Interface mutations in a nanobody designed against a bacterial intracellular protease/amidase

Target protease/amidase: MAKNVLVPIADGSEDIETASIVDVLSRAGATVTVASVCALQITASNGLKLIADQLISECVNNSYDLIVLPGGMPGAEHLRDSKELVKMLKRQQEEGKLYAAICASPFVVLHHHGLLADRKATAYPGFAEQLENSDSIDSRVVVDKNCITSRGPGTAVEFALKLVEELYGEQKAKEIAEAMLVI

Starting nanobody: AVQLQASGGGFVQPGGSLRLSCAASGFKLSGFNTGWFRQAPGKEREFVSAISAGDGTTYYADSVKGRFTISRDNSKNTVYLQMNSLRAEDTATYYCAASLGDTLESVDDASYWGQGTQVTVSS

Here is the predicted structure of the unmutated complex.
């Protein structure tokens, strides 16, 4: 059965992280919806032009097995400020469904809105040190209950593979890692 | 949540002084560039002063150099703006701001904004 994944994006979202998340989860057979909190076309933080599938306002009443936030600046700030996305993230946590963030977004979005309370997490250096629960901030990927976090573009593929593992199990994640030549 | 709370505004005569405070919660000010902007009625918000993360280097708009002093107290997680020799043109709503980036010199650099505090300089 296909899993439904939401990948919110904005002007200034991180190029490598966005691409890695979408690519790896698509390889796993997930139905990936890329939703913009800005216009449908955005410019990523390092210059890629991306076209979202939908606006976030069109997604607010949908249910997702995973909501996963790329980082990047000012992308993370735009995600933080989206009332629709914040509502969806709070509902995701309340329902015990997976939510995840990488790079700046664990601090800028999740911490800001109280979604890392009682969660071990990591983030990009500098942001990670601002997290209240700092036990795991040096780990490349952190899983705590239904929250998955990671550090930056250099951990993006590992992060996405961990998301596949949480959605589809270790066997599926291994098959994809082999096909992508990660292992 | 990350919040910035500005206070200390008021009415003052030309030549007078005021001290503004900006208290932060949800993050440590020493980790980010922080500072002050102001907005007079009918004008765009403009840079006033900033203090850098870590080493505490200070920056000032030309219009306030020599009259305003920014400082930071890390133990109180608070940034201050000491405003001396106030002039009528200093009348504005003052906003504290923090930047997640390398600079805080323009409105577009700011990642977090506080509520404004009104400063009115009048006879």
């Amino acid at each position: 059965m296909a899993k439904n994944v939401l990948v919110p994006i904005a002007d200034g979202s991180e190029d490598i992280e966005t691409a890695s998340i979408v690519d790896v989860l698509s390889r796993a057979g997930a139905t990936v919806t890329v939703a913009s909190v800005c216009a449908l076309q955005i410019t990523a933080s390092n210059g890629l032009k991306l076209i979202a599938d939908q606006l976030i306002s069109e997604c607010v009443n949908n249910s997702y097995d995973l909501i996963v936030l790329p980082g990047g600046m000012p992308g993370a700030e735009h995600l933080r400020d989206s009332k629709e996305l914040v509502k969806m993230l709070k509902r995701q946590q309340e329902e015990g469904k997976l939510y995840a963030a990488i790079c700046a977004s664990p601090f800028v979005v999740l911490h800001h809105h109280g979604l890392l309370a009682d969660r071990k997490a990591t983030a990009y250096p500098g942001f990670a040190e601002q997290l209240e629960n700092s036990d795991s901030i040096d780990s490349r990927v952190v899983v705590d209950k239904n929250c998955i976090t990671s550090r930056g573009p250099g951990t993006a593929v590992e992060f996405a593979l961990k998301l596949v593992e949480e959605l589809y199990g270790e066997q599926k994640a291994k098959e994809i890692a082999e096909a992508m030549l990660v292992i | 949540a990350v919040q910035l709370q500005a206070s200390g505004g008021g009415f003052v005569q030309p030549g007078g002084s005021l001290r503004l405070s900006c208290a932060a919660s949800g993050f440590k000010l020493s980790g980010f560039n922080t500072g002050w902007f102001r907005q007079a009625p009918g004008k765009e918000r403009e840079f006033v002063s900033a203090i850098s993360a870590g080493d505490g280097t200070t920056y000032y708009a030309d219009s306030v150099k020599g009259r305003f002093t920014i400082s930071r107290d890390n133990s109180k997680n608070t940034v201050y703006l000491q405003m001396n020799s106030l002039r009528a043109e200093d009348t504005a709503t003052y906003y504290c701001a923090a930047s997640l980036g390398d600079t805080l010199e323009s409105v577009d650099d700011a990642s977090y904004w506080g509520q404004g505090t009104q400063v009115t300089v009048s006879s």

The site on the target combined helix residues, including Glu77, Arg80, Phe107, His111, His112 and Gln130, with loop residues such as Met73 and Phe127. Residues are numbered sequentially along each chain, not by an antibody scheme. All structures and binding effects came from computation, and none was measured.

In the starting binder's CDR1, Gly26 and Lys28 made backbone hydrogen bonds to target His111 and Gln130, respectively. Binder Phe27 and Phe32 lay against target Phe107, with Phe32 also reaching Gln130. In CDR3, Leu100 rested on target Met73, Val108 and Phe127, Ser111 hydrogen-bonded to target Glu77 and Arg80, and Tyr112 lay against target Arg80 and His112. Each variant was made from, and compared with, the best design up to that point, called the baseline.

Gly26His/Gly101Tyr ranked higher than the starting design and became the baseline. Binder Gly101 had made no lasting contact, whereas the tyrosine lay against target Met73 and Glu77 and hydrogen-bonded to the glutamate. His26 kept the backbone bond to target His111. Elsewhere, binder Ala1 gained a main-chain hydrogen bond with target His112, and binder Phe32 lost contact with Phe107. A ring beside methionine and a hydrogen-bond donor beside glutamate offered a plausible explanation, although this variant did not separate the two mutations.

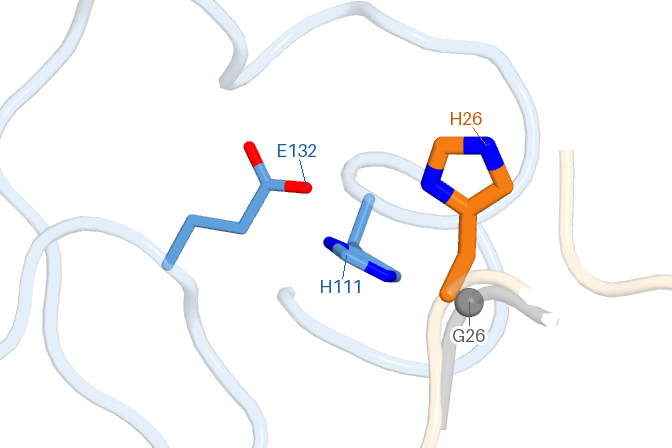
Gly26His near target His111 and Glu132, with the old residue in gray, the new in orange and target residues in blue. Each close-up shows one of several predicted models, with close polar atoms joined by dashes; the text goes by what most predictions agree on, which may be fewer bonds.

Tyr112Phe ranked far lower than the baseline. The binder's tyrosine had rested against target His112, and without its hydroxyl the nanobody could not be placed reliably on the target. The ring alone was apparently insufficient, though the contacts did not show why the hydroxyl mattered.

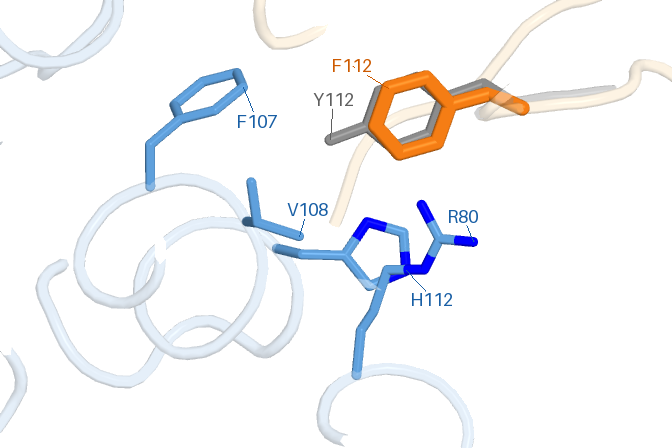
Tyr112Phe laid onto the baseline pose, with target Arg80, Phe107, Val108 and His112.

Tyr101Lys was expected to hurt binding. The lysine kept neither the tyrosine's packing against target Met73 and Glu77 nor its hydrogen bond, although binder Phe32 regained contact with Phe107. No stable salt bridge to Glu77 formed, suggesting that a complementary charge on a flexible chain was a poor substitute for the phenol ring.

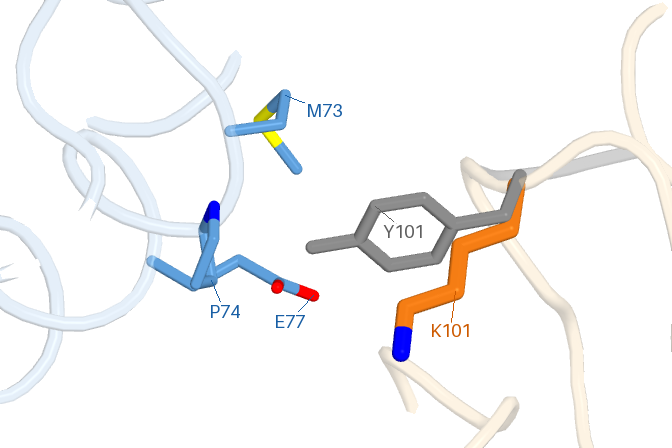
Tyr101Lys beside target Met73, Pro74 and Glu77.

The double mutation Phe32Tyr/Tyr101Phe ranked much lower, and its binding mode was uncertain. It added a hydroxyl to the binder ring that had lain against target Phe127 and Gln130, and removed one from the ring that had hydrogen-bonded to Glu77. Either burial of a new polar group or loss of that bond could have been responsible.

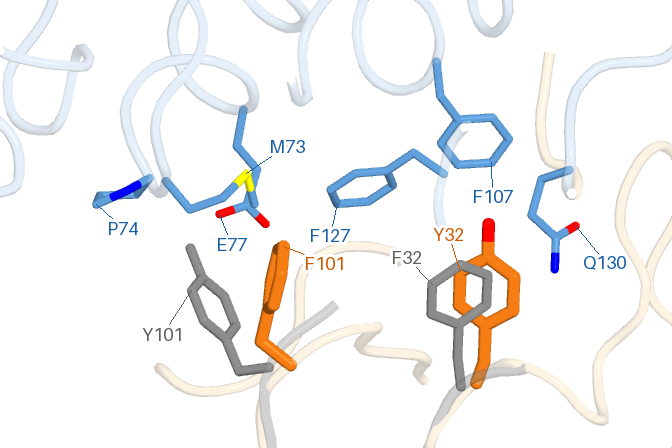
Phe32Tyr/Tyr101Phe superimposed on the baseline pose, with target Met73, Glu77, Phe107, Phe127 and Gln130.

Phe27Thr was expected to hurt binding severely. Binder Phe27 had packed against target Phe107, and with threonine no dependable model of the complex emerged. A short, branched, polar side chain probably could not replace the contact between aromatic rings.

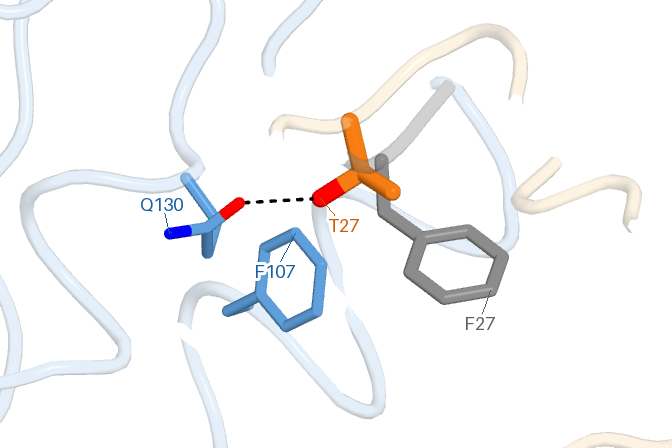
Phe27Thr with target Phe107 and Gln130.

With Phe27His/Tyr101Asp, the design ranked far lower and had no well-defined placement. Histidine put a smaller, more polar ring where the binder had met target Phe107, while aspartate put a negative charge where tyrosine had bonded to target Glu77. Poorer packing and charge repulsion were both plausible causes.

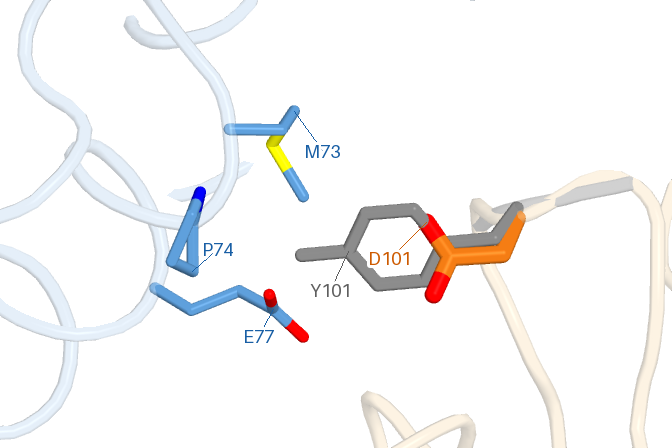
Tyr101Asp laid onto the baseline pose near target Met73, Pro74 and Glu77.

His26Gly/Tyr101Leu ranked much lower, and the complex could not be modelled with confidence. Leucine was hydrophobic enough for target Met73 in principle, but its side chain could not hydrogen-bond to Glu77. Glycine at binder position 26 had supported the backbone bond to target His111 in the starting design, so that bond did not require histidine, though glycine may have loosened the loop.

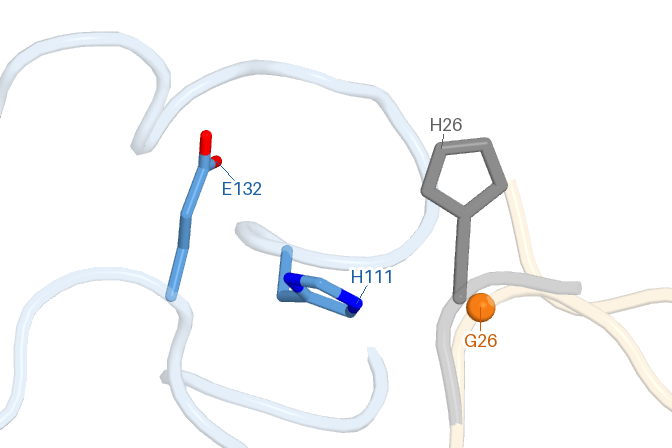
His26Gly beside target His111 and Glu132.

Ala110Val ranked higher and was carried into the baseline. Both alanine and valine at this CDR3 position only grazed target Glu77, so the contacts did not explain the gain.

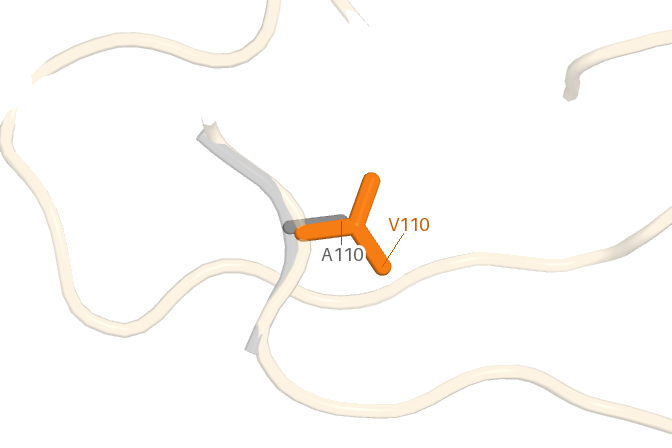
Ala110Val, with no target residue close enough to be drawn.

Gly31Tyr/Tyr101Phe was expected to hurt binding greatly. The nanobody adopted a different pose, in which Tyr31 lay against target Gly72, Met73, Cys103, Tyr124 and Phe127, whereas Gly31 had only brushed Gln130. Binder Phe101 held no lasting contact, giving up the tyrosine's interactions with target Met73 and Glu77. Extensive new packing around one residue evidently did not make a better interface overall.

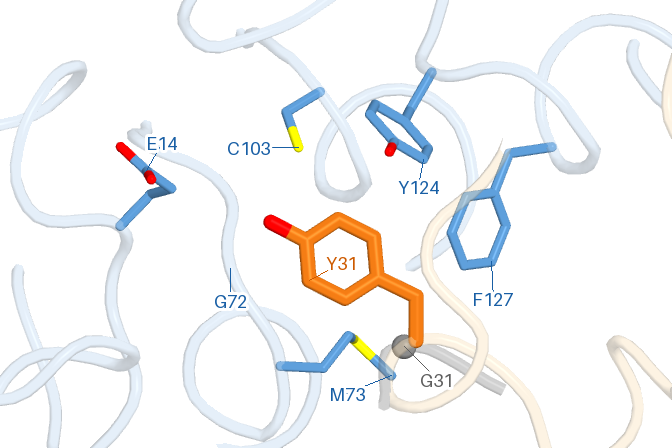
Gly31Tyr with the old binder laid onto the new pose, among target Glu14, Gly72, Met73, Cys103, Tyr124 and Phe127.

Ser111Trp ranked far lower. The binder's serine had hydrogen-bonded to target Glu77 and, through its backbone, to Arg80, while the tryptophan variant found no reliable position. The bulky indole probably did not fit where a small polar residue had approached the target helix closely.

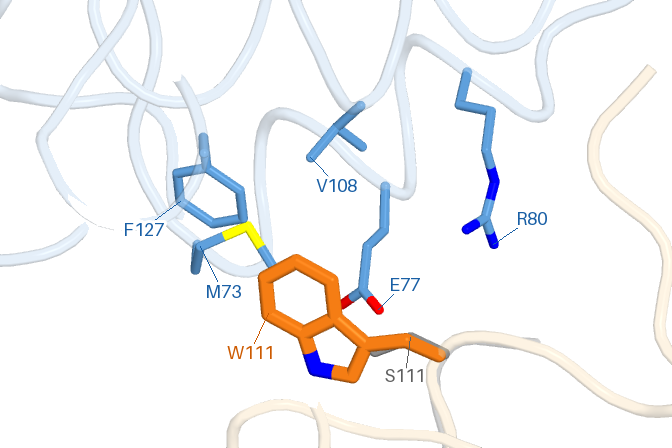
Ser111Trp superimposed on the baseline pose, with target Met73, Glu77, Arg80, Val108 and Phe127.

The variant His26Gly/Gly54Lys/Tyr101Gly ranked much lower than the baseline. Binder position 26 kept its backbone bond to target His111, and position 54 in CDR2 made no persistent contact as either residue. The visible loss was at position 101, where glycine no longer engaged target Met73 or Glu77. That loss was the likeliest cause, although the other mutations may have contributed.

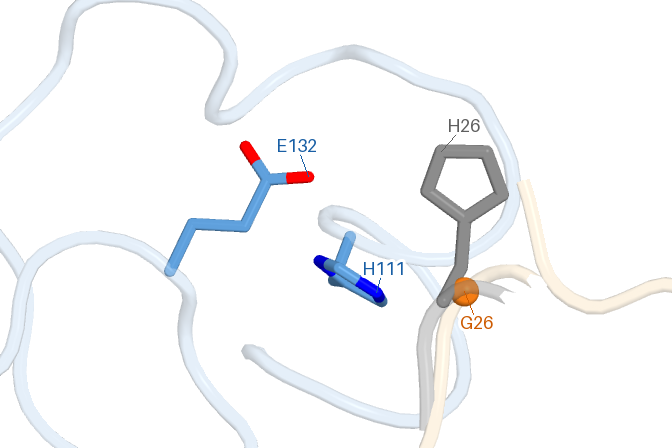
His26Gly with target His111 and Glu132.

Leu29Val/Asn33Pro/Val110Ala was expected to help binding greatly and became the baseline, returning position 110 to alanine. Binder positions 29 and 33 had no stable target contact before or after, and position 110 still only grazed Glu77. However, binder Lys28 gained a hydrogen bond to the backbone of target Glu129 and packed against Gln130. Valine and proline both restrict backbone motion and may have shaped CDR1 to suit the site, but no single mutation could be credited.

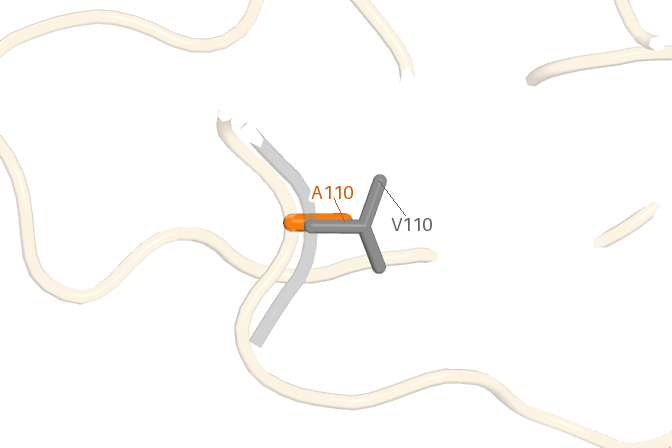
Val110Ala, with no target residue near enough to be shown.

Phe27Asn/Lys28Leu/Phe32Gln ranked far lower and left the binding mode unresolved. In the baseline, binder Phe27 lightly touched target Phe107 and Gln130, Lys28 bonded to Glu129 and Gln130, and Phe32 covered Gly126, Phe127 and Gln130. Replacing both rings with polar amides and removing the lysine's amine probably cost CDR1 both packing and hydrogen bonding.

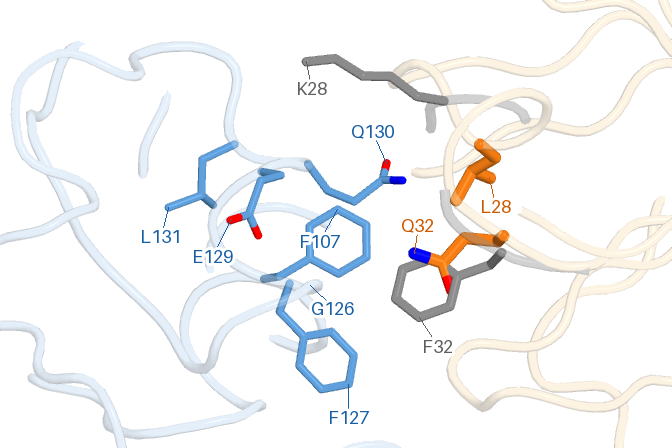
Lys28Leu and Phe32Gln laid onto the baseline pose, with target Phe107, Gly126, Phe127, Glu129, Gln130 and Leu131.

For Phe27Gln/Gly31Val, the ranking was much lower, and no trustworthy pose was obtained. Binder Phe27 had only skimmed target Phe107 and Gln130, and Gly31 only Gln130, so lost contacts hardly accounted for the drop. The ring may have supported the loop's shape, or valine may have been unable to adopt the glycine's backbone conformation.

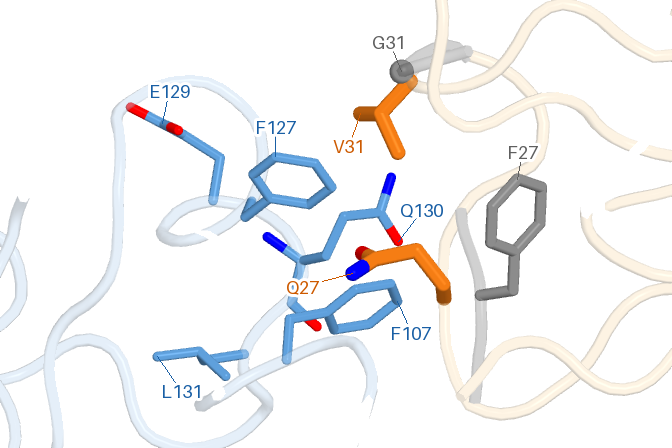
Phe27Gln/Gly31Val superimposed on the baseline pose, with target Phe107, Phe127, Glu129, Gln130 and Leu131.

Ala110Lys was expected to hurt binding severely. The binder's alanine had sat at the edge of target Glu77, yet offering that glutamate a positive charge left the nanobody without a reliable placement. The long side chain may have been crowded, or repelled by nearby target Arg80.

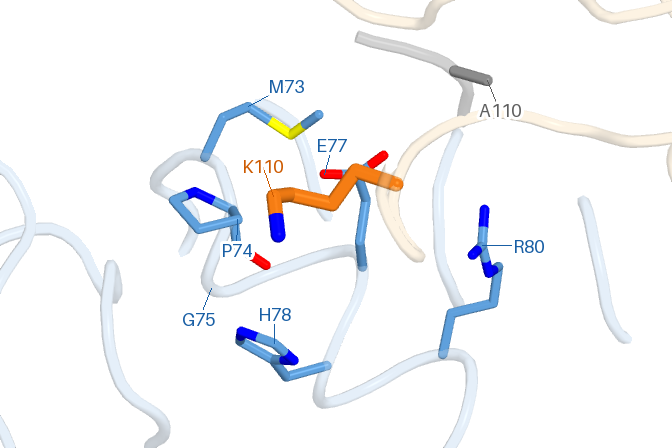
Ala110Lys laid onto the baseline pose, with target Met73, Pro74, Gly75, Glu77, His78 and Arg80.

The best design overall was the Leu29Val/Asn33Pro/Val110Ala variant, which differed from the start by Gly26His/Leu29Val/Asn33Pro/Gly101Tyr. It ranked far higher than the start, and its interface was predicted with confidence.

Final nanobody: AVQLQASGGGFVQPGGSLRLSCAASHFKVSGFPTGWFRQAPGKEREFVSAISAGDGTTYYADSVKGRFTISRDNSKNTVYLQMNSLRAEDTATYYCAASLYDTLESVDDASYWGQGTQVTVSS

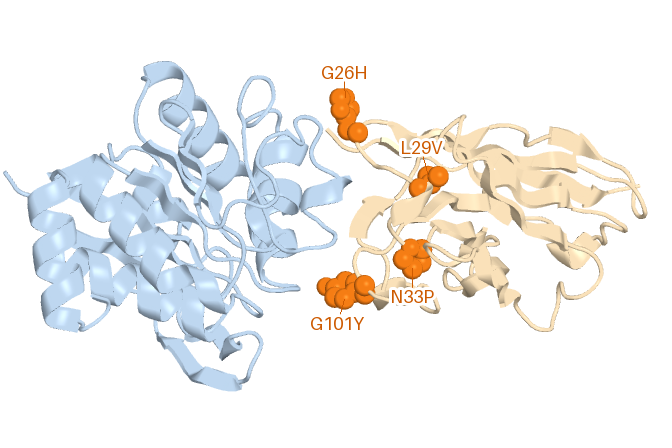
The final complex, with the target in pale blue, the binder in pale orange and side chains that differ from the start as orange spheres.

Overall, the predictions favored a binder that engaged this target through both CDR1 and CDR3. In CDR3 they favored tyrosine at 101 to cover target Met73 and bond to Glu77, a small polar serine at 111 for target Glu77 and Arg80, and tyrosine over phenylalanine at 112, against target Arg80 and His112. Binder Leu100 supplied hydrophobic contact with target Met73 and Phe127, and binder Ala1 and Val2 made backbone bonds to target His112, but these residues were never varied.

In CDR1, the favored arrangement had phenylalanines at 27 and 32 near target Phe107 and Phe127, Lys28 bonded to target Glu129 and Gln130, and His26 bonded to target His111 and Glu132. Val29, Gly31 and Pro33 may have set the loop's shape, although only position 27 in this loop was mutated alone. The predictions disfavored every variant that replaced binder Tyr101 or put a polar residue at 27, as well as tryptophan at 111 and lysine placed near target Glu77 at either 101 or 110.